# Mutating a minibinder against a DjlA domain protein

The target is the co-chaperone DjlA N-terminal domain-containing protein from Oscillatoriales.

Target sequence: MSISMEEVYKIVGLWFFQDTFGWHLSELPPNETYEALTKAMLICAKGDGVLAPEERDWIIGFSAVRGMQPTLIEEMKKYEATEDLEEVISRTPQAIKAKRAAIYYAIKACSADAEYHKNEQAYVRKMAGLIGVSEEEVTQLEAMYFEEERLREKRVKLLFPEGLPYSS

Starting binder sequence: GETRVTVLERLFAAFIDFKSETGGAYASQVYELAGAFADAYEQVDPDDADGLKALVREALDERSEYNPDLLDRARALVA

In silico complex, binder last:
Amino acid sequence: MSISMEEVYKIVGLWFFQDTFGWHLSELPPNETYEALTKAMLICAKGDGVLAPEERDWIIGFSAVRGMQPTLIEEMKKYEATEDLEEVISRTPQAIKAKRAAIYYAIKACSADAEYHKNEQAYVRKMAGLIGVSEEEVTQLEAMYFEEERLREKRVKLLFPEGLPYSS
Amino acid sequence: GETRVTVLERLFAAFIDFKSETGGAYASQVYELAGAFADAYEQVDPDDADGLKALVREALDERSEYNPDLLDRARALVA
Repeated sequence: MSISMEEVYKIVGLWFFQDTFGWHLSELPPNETYEALTKAMLICAKGDGVLAPEERDWIIGFSAVRGMQPTLIEEMKKYEATEDLEEVISRTPQAIKAKRAAIYYAIKACSADAEYHKNEQAYVRKMAGLIGVSEEEVTQLEAMYFEEERLREKRVKLLFPEGLPYSS
Repeated sequence: GETRVTVLERLFAAFIDFKSETGGAYASQVYELAGAFADAYEQVDPDDADGLKALVREALDERSEYNPDLLDRARALVA
């Protein structure tokens, strides 16, 4: 018997929550929580400027691996990130509880092309203030970002000491 | 006035600029210093900016072989 695509998304999403957060979920979060959180991350990453394709791709990829479904993926590819952040984050209790994650993953998305610029740092802090994430909390999240990058470099060097095993 | 938050923010801003300007060539050194500074941040009271600066200077001195421009940027912020 073949596995449905819906079952595939569940397998991958539940795996990701366990691997990334240590959470043993029996079901994926409600579909609307993906939308609000994905929009919040895109708004935070855009800032006062332009949402870079690499940042959008990173954020969509992060939401997709957690179980965001294809129709919502297509919507997020076209999303202009012009909505009010305070309203977006307030749409569901789950998004409110995940406001620090929205900030954290915006930091990671802005760093996706190995460039997290001073202007993006200032904008992320502005967005955090709008949704009640303190400057101390943002500083702690930035510290965690650097630590995750350090650990990733150590792991990759240990696993692949001769570098990427694929051509380019 | 300065607090542990404002000191660390300035240090992280300098690291972000340095990493970008060098194309990530010294990313390992940036990450190692950031970790040491985050550890120091947790050891001082919120209003103890001078205590954080002292710990940061110690961490920089322990890594005196790191990129000189990176070290100089950080030292200037905790002088």

Every structure and every effect on binding here is a computational prediction, and none is measured.

## Step 1: Y31E

As long as Y31E is included, the binder is predicted to underperform the starting design, which remains the incumbent. Tyr31, on binder helix 2, lies against the target's Phe146, Glu149 and Arg150. The variant cannot be placed reliably, but the likely costs are a lost aromatic surface and a negative charge brought near target Glu149.

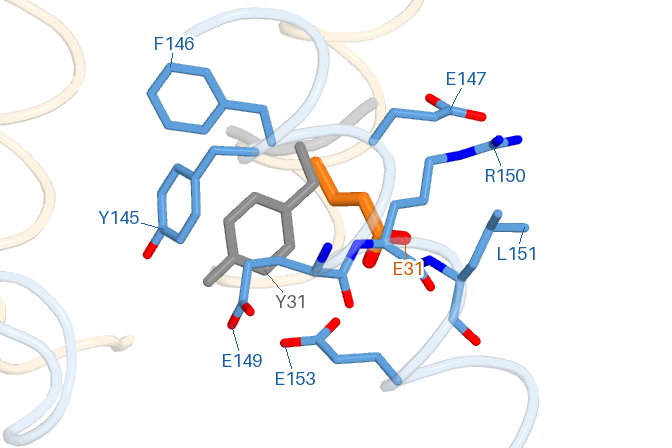
Y31E overlaid on the earlier design's pose, with the old side chain gray, the new one orange, and target residues including Phe146, Glu149 and Arg150 blue. These views use one predicted model apiece and draw its polar contacts as dashes; a bond that most other predictions lack is treated as absent in the text.

## Step 2: F12H and A13S

Bottom line on F12H with A13S: improved predicted binding, so both are carried forward. On binder helix 1, His12 keeps the phenylalanine's contacts with target Glu142, Ala143 and Phe146, adds Thr139, and hydrogen bonds to Glu142. Binder Ser13 trades the alanine's contact with target Lys118 for a hydrogen bond to Gln121. Both seem to suit this partly polar surface, though their contributions cannot be separated.

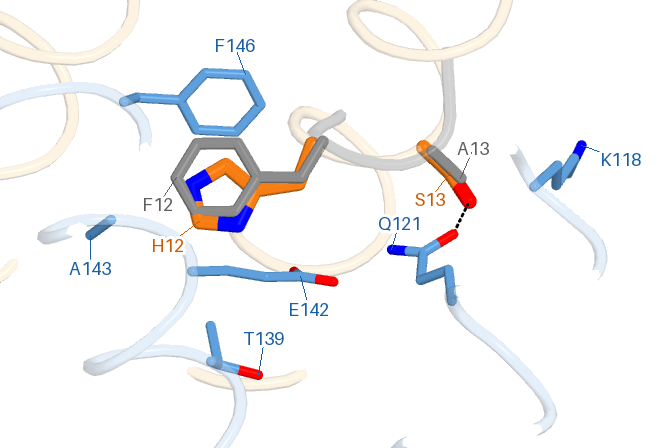
F12H and A13S with target Lys118, Gln121, Thr139, Glu142, Ala143 and Phe146.

## Step 3: S13N and Y31L

The S13N and Y31L variant is dropped, with far worse modelled binding. In the incumbent, Ser13 hydrogen bonds to target Gln121, and Tyr31 spans target Phe146, Glu149, Arg150 and Glu153. The new contacts are uncertain. Asparagine may be too long to keep the serine's bond, and leucine may cover less surface than the ring.

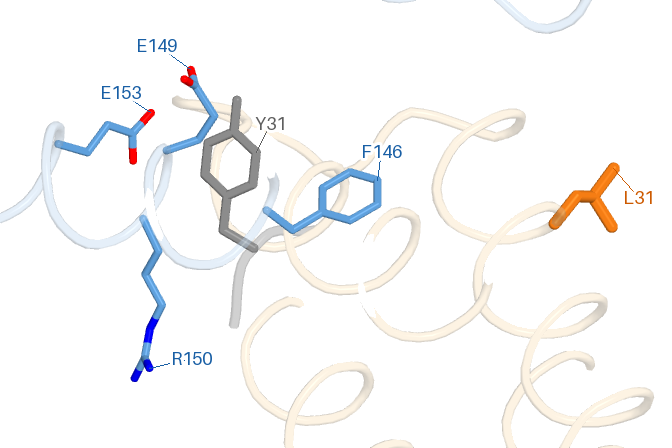
Y31L overlaid on the earlier design's pose, with target Phe146, Glu149, Arg150 and Glu153.

## Step 4: E9A and S13E

With E9A and S13E included, the binder is expected to trail the incumbent. Glu9, on binder helix 1, forms a salt bridge with target Arg125 but sits near the like-charged Glu135. Alanine can do neither, while S13E puts a longer, charged residue in place of the serine bonded to target Gln121. No dependable pose emerges to show which change matters.

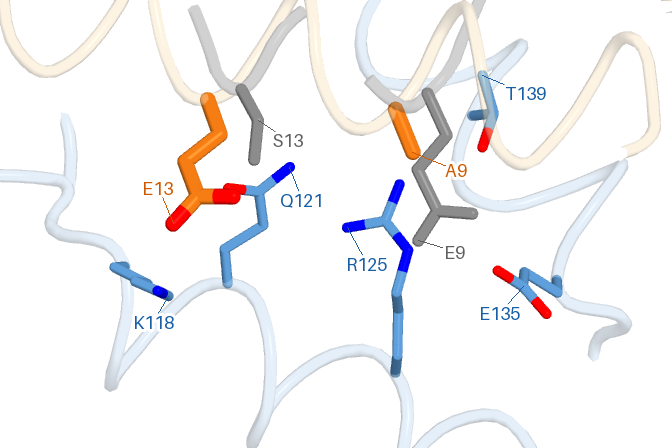
E9A and S13E with target Lys118, Gln121, Arg125, Glu135 and Thr139.

## Step 5: K19Y and Y41L

Bottom line on K19Y with Y41L: much poorer predicted binding. Lys19, on binder helix 1, only grazes target Glu115, whereas Tyr41, on helix 2, hydrogen bonds to target Glu136 and rests against Gln140. A leucine side chain cannot make that bond, which is a plausible cost. The variant's placement is unresolved, however, and the bulky ring at position 19 could also contribute.

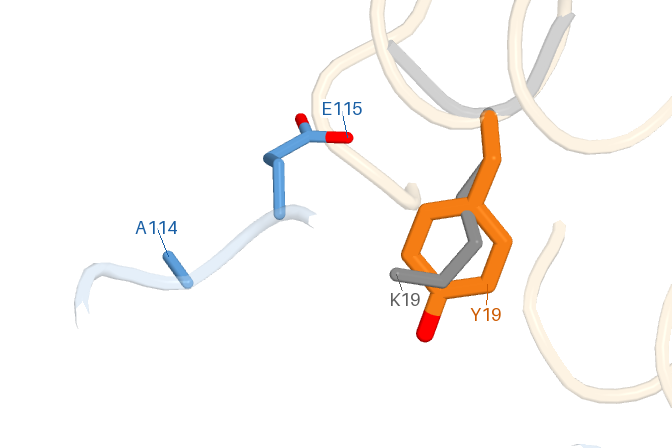
K19Y overlaid on the earlier design's pose, with target Ala114 and Glu115.

## Step 6: V5Y and L8T

The V5Y and L8T variant is set aside, as it is predicted to bind worse. Early in binder helix 1, Val5 contacts target Glu136 and Leu8 contacts target Thr139. With no trustworthy model of the new complex, the reasons are conjecture: tyrosine may crowd the site, and threonine offers less nonpolar surface and favors a helix less than leucine does.

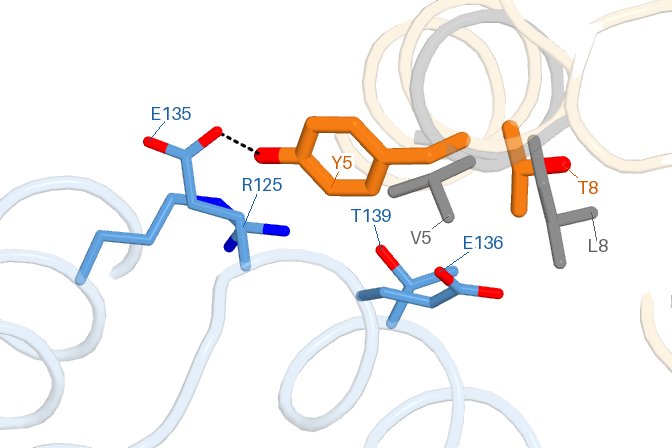
V5Y and L8T with target Arg125, Glu135, Glu136 and Thr139.

## Step 7: D17E and K19R

As long as it carries D17E and K19R, the binder is predicted to fall short of the incumbent. Asp17, on binder helix 1, leans on target Lys118 and forms a salt bridge with it, while binder Lys19 skims target Glu115. Both mutations preserve charge, which suggests that length or shape matters at one or both sites. Where the new side chains settle is unclear.

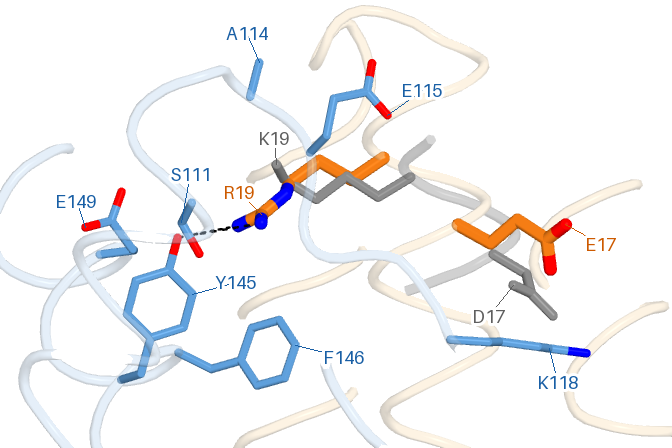
D17E and K19R with target residues including Ser111, Glu115, Lys118 and Tyr145.

## Step 8: I16A

Bottom line on I16A: a large loss in computed binding. Ile16, on binder helix 1, nestles against the target's loop residues Tyr116 and His117 and the adjoining Lys118 and Gln121. The variant has no well-defined bound position. A lone methyl group probably leaves much of that space empty.

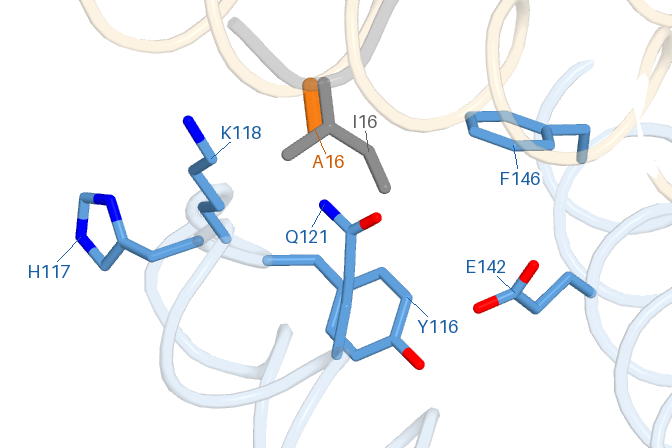
I16A with target residues including Tyr116, His117, Lys118 and Gln121.

## Step 9: I16Q

The I16Q variant is dropped for weaker predicted binding. Glutamine is long enough to occupy the space beside target Tyr116 and His117, but it ends in a polar amide, and its contacts cannot be assigned with confidence. The loss is milder than with alanine, consistent with a site that favors both volume and nonpolar character.

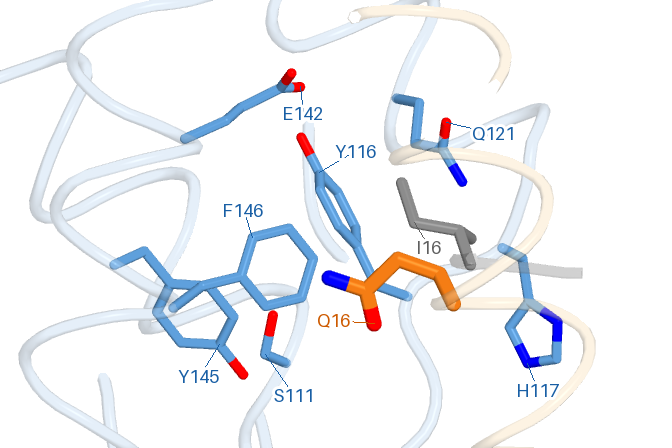
I16Q with target residues including Tyr116, His117, Gln121 and Tyr145.

## Step 10: I16F

With I16F included, the binder is predicted to outbind the incumbent by a wide margin, and the mutation is kept. Binder Phe16 retains target Tyr116 but shifts from His117, Lys118 and Gln121 toward Glu142, Tyr145 and Phe146. The larger ring appears to fill an aromatic pocket that isoleucine only partly reaches.

Elsewhere, binder Ser20 gains a hydrogen bond to the backbone of target Ala114, and binder Val30 meets target Phe146. Binder Asp17 loses its close packing with target Lys118, though the salt bridge remains.

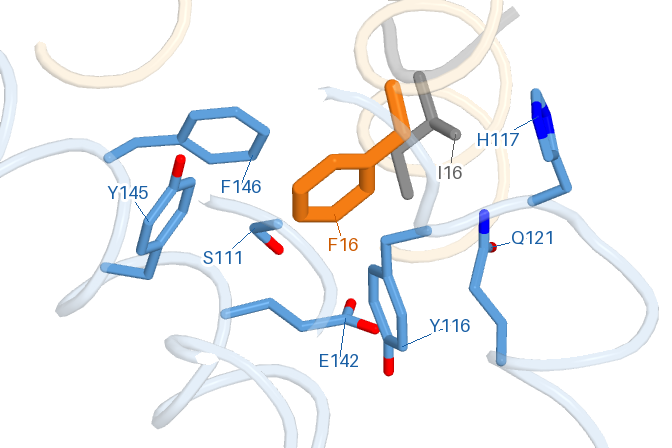
I16F with target residues including Tyr116, Glu142, Tyr145 and Phe146.

## Step 11: Y31V

Bottom line on Y31V: poorer modelled binding. Where the binder's Tyr31 covers target Phe146, Glu149, Arg150 and Glu153, valine reaches only Arg150. Taken with the glutamate and leucine variants, this suggests that the position needs a long, broad side chain to lie along the target helix.

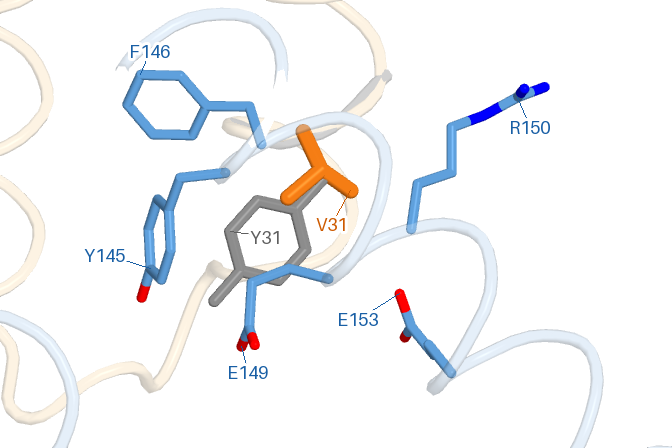
Y31V with target Tyr145, Phe146, Glu149, Arg150 and Glu153.

## Step 12: E9S and A25K

The E9S and A25K variant is a keeper, predicted to bind better, and becomes the incumbent. Binder Ser9 just brushes target Arg125 and Thr139, giving up both the salt bridge to Arg125 and the like-charge encounter with Glu135. Position 25, on binder helix 2, has no lasting target contact as either alanine or lysine. Binder Phe15 now meets target Phe146, and binder Asp17 hydrogen bonds to target Gln121.

Relief of repulsion may help, as may a less negative binder facing an acidic site. Neither mutation is tested alone, and step 4 shows that removing Glu9 does not guarantee a gain.

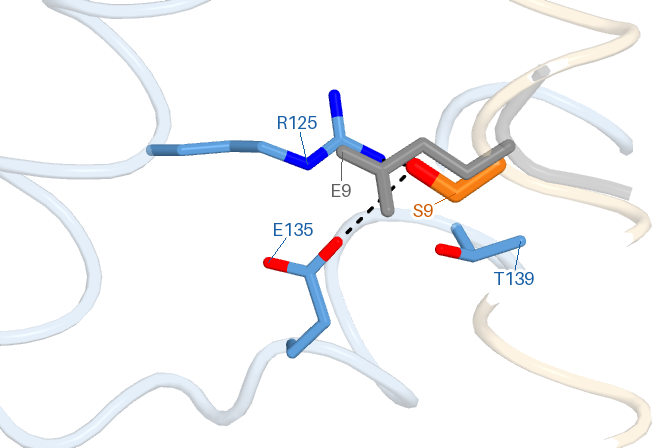
E9S with target Arg125, Glu135 and Thr139.

## Step 13: A34M

As long as A34M is present, the binder is expected to lag far behind the incumbent. Position 34, on binder helix 2, touches target Phe146 as either residue, and the losses appear on helix 1. Binder Phe15 parts from target Phe146, and binder Asp17 and Lys19 lose their respective hydrogen bonds to target Gln121 and the Ser111 backbone. Methionine probably acts as a wedge where alanine allows a close approach.

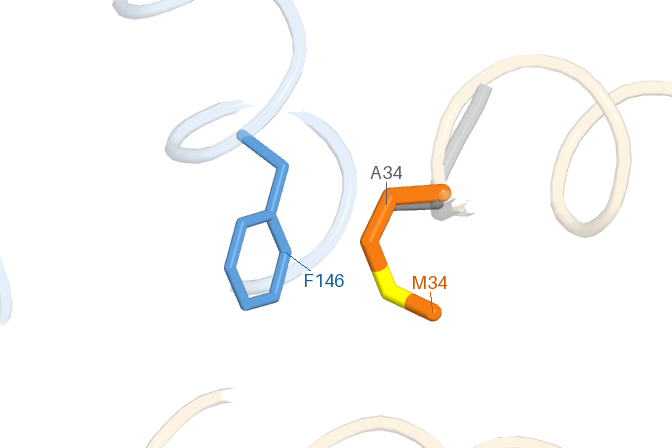
A34M with target Phe146.

## Step 14: V5N and F15L

Bottom line on V5N with F15L: predicted binding is essentially unchanged, and the incumbent stays. Binder Asn5 keeps the valine's contact with target Glu136 and adds packing and a hydrogen bond with Thr139. Binder Leu15 meets target Phe146, as phenylalanine does. Binder Ser20 picks up target Glu115 but loses its bond to the Ala114 backbone. Either both mutations are tolerated or their effects cancel.

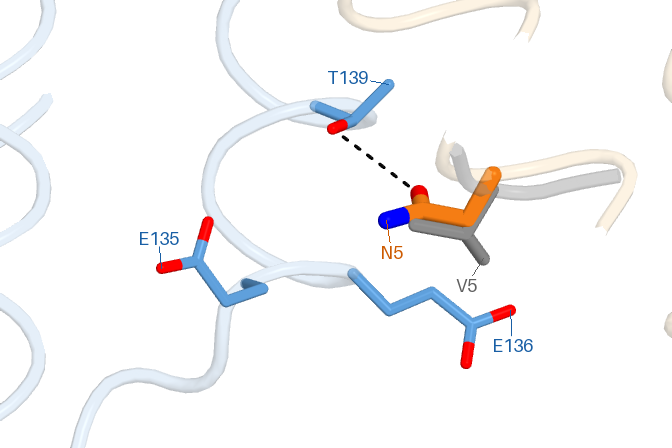
V5N with target Glu135, Glu136 and Thr139.

## Step 15: D17Y

The D17Y variant is discarded, with far weaker computed binding. The binder's Asp17 holds a salt bridge to target Lys118 and a hydrogen bond to Gln121, whereas tyrosine makes only glancing contact with target His117. Binder Val5 gains target Thr139, but binder Phe15 loses target Phe146. A short carboxylate seems best matched to this polar spot, which also fits step 7.

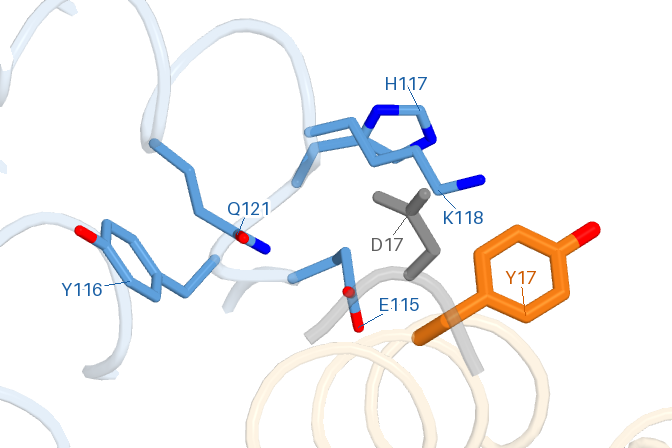
D17Y with target residues including His117, Lys118 and Gln121.

## Step 16: F16Y and A38G

With F16Y and A38G included, the binder is predicted to fall far below the incumbent. Binder Tyr16 keeps target Tyr116, Glu142, Tyr145 and Phe146, but not Gln121, which Phe16 reaches in the incumbent. On binder helix 2, Gly38 loses the alanine's faint contact with target Ala143. The binder's Phe15, Asp17 and Lys19 shed the same contacts as in step 13. The added hydroxyl may fit the pocket poorly, glycine may loosen the helix, or both.

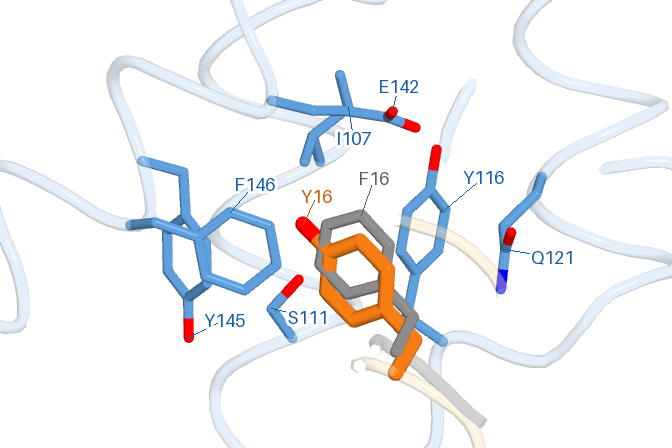
F16Y with target residues including Tyr116, Gln121, Glu142, Tyr145 and Phe146.

## The final design and what the target wants

The best design is the incumbent from step 12. It carries E9S, F12H, A13S, I16F and A25K, has a confidently modelled interface, and is predicted to bind far better than the start.

Final binder sequence: GETRVTVLSRLHSAFFDFKSETGGKYASQVYELAGAFADAYEQVDPDDADGLKALVREALDERSEYNPDLLDRARALVA

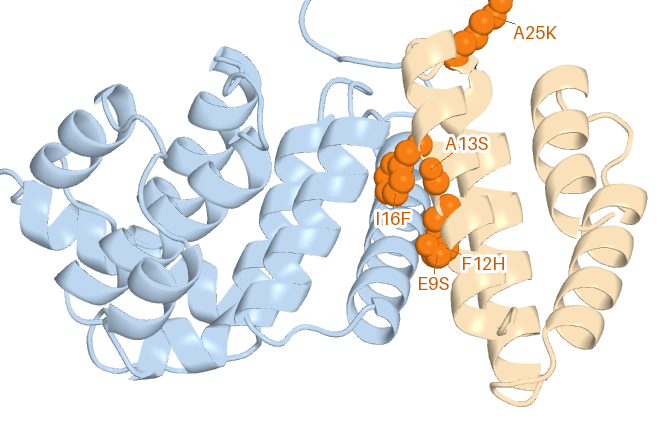
The whole final complex, with the target pale blue, the binder pale orange, and side chains that differ from the start as orange spheres.

The predictions favor a binder that surrounds target Phe146 and fills the neighboring pocket at Tyr116 and Tyr145. Phenylalanine at binder position 16 gives the clearest gain. The binder also does best with a broad tyrosine at 31 and a small alanine at 34, while its nonpolar Phe15 and Val30 complete the cluster. Leucine appears acceptable at 15, at least alongside V5N.

Around that core, the predictions favor polar side chains of fitting length: binder Asp17 for target Lys118 and Gln121, and the binder pair His12 and Ser13 for target Glu142 and Gln121. Binder Ser9 and Lys25 are likewise supported only as a pair. At the edges, binder Arg4 and Tyr41 engage target Glu136, binder Glu32 pairs with target Arg150, and binder Ser28 bonds to target Glu153, though none of these is tested alone.

The predictions argue against a small or polar residue at binder position 16, a smaller side chain at 31, added bulk at 34, and replacing the aspartate at 17. Even conservative swaps call for care, since a mutation can keep its own contacts while others across the interface slip.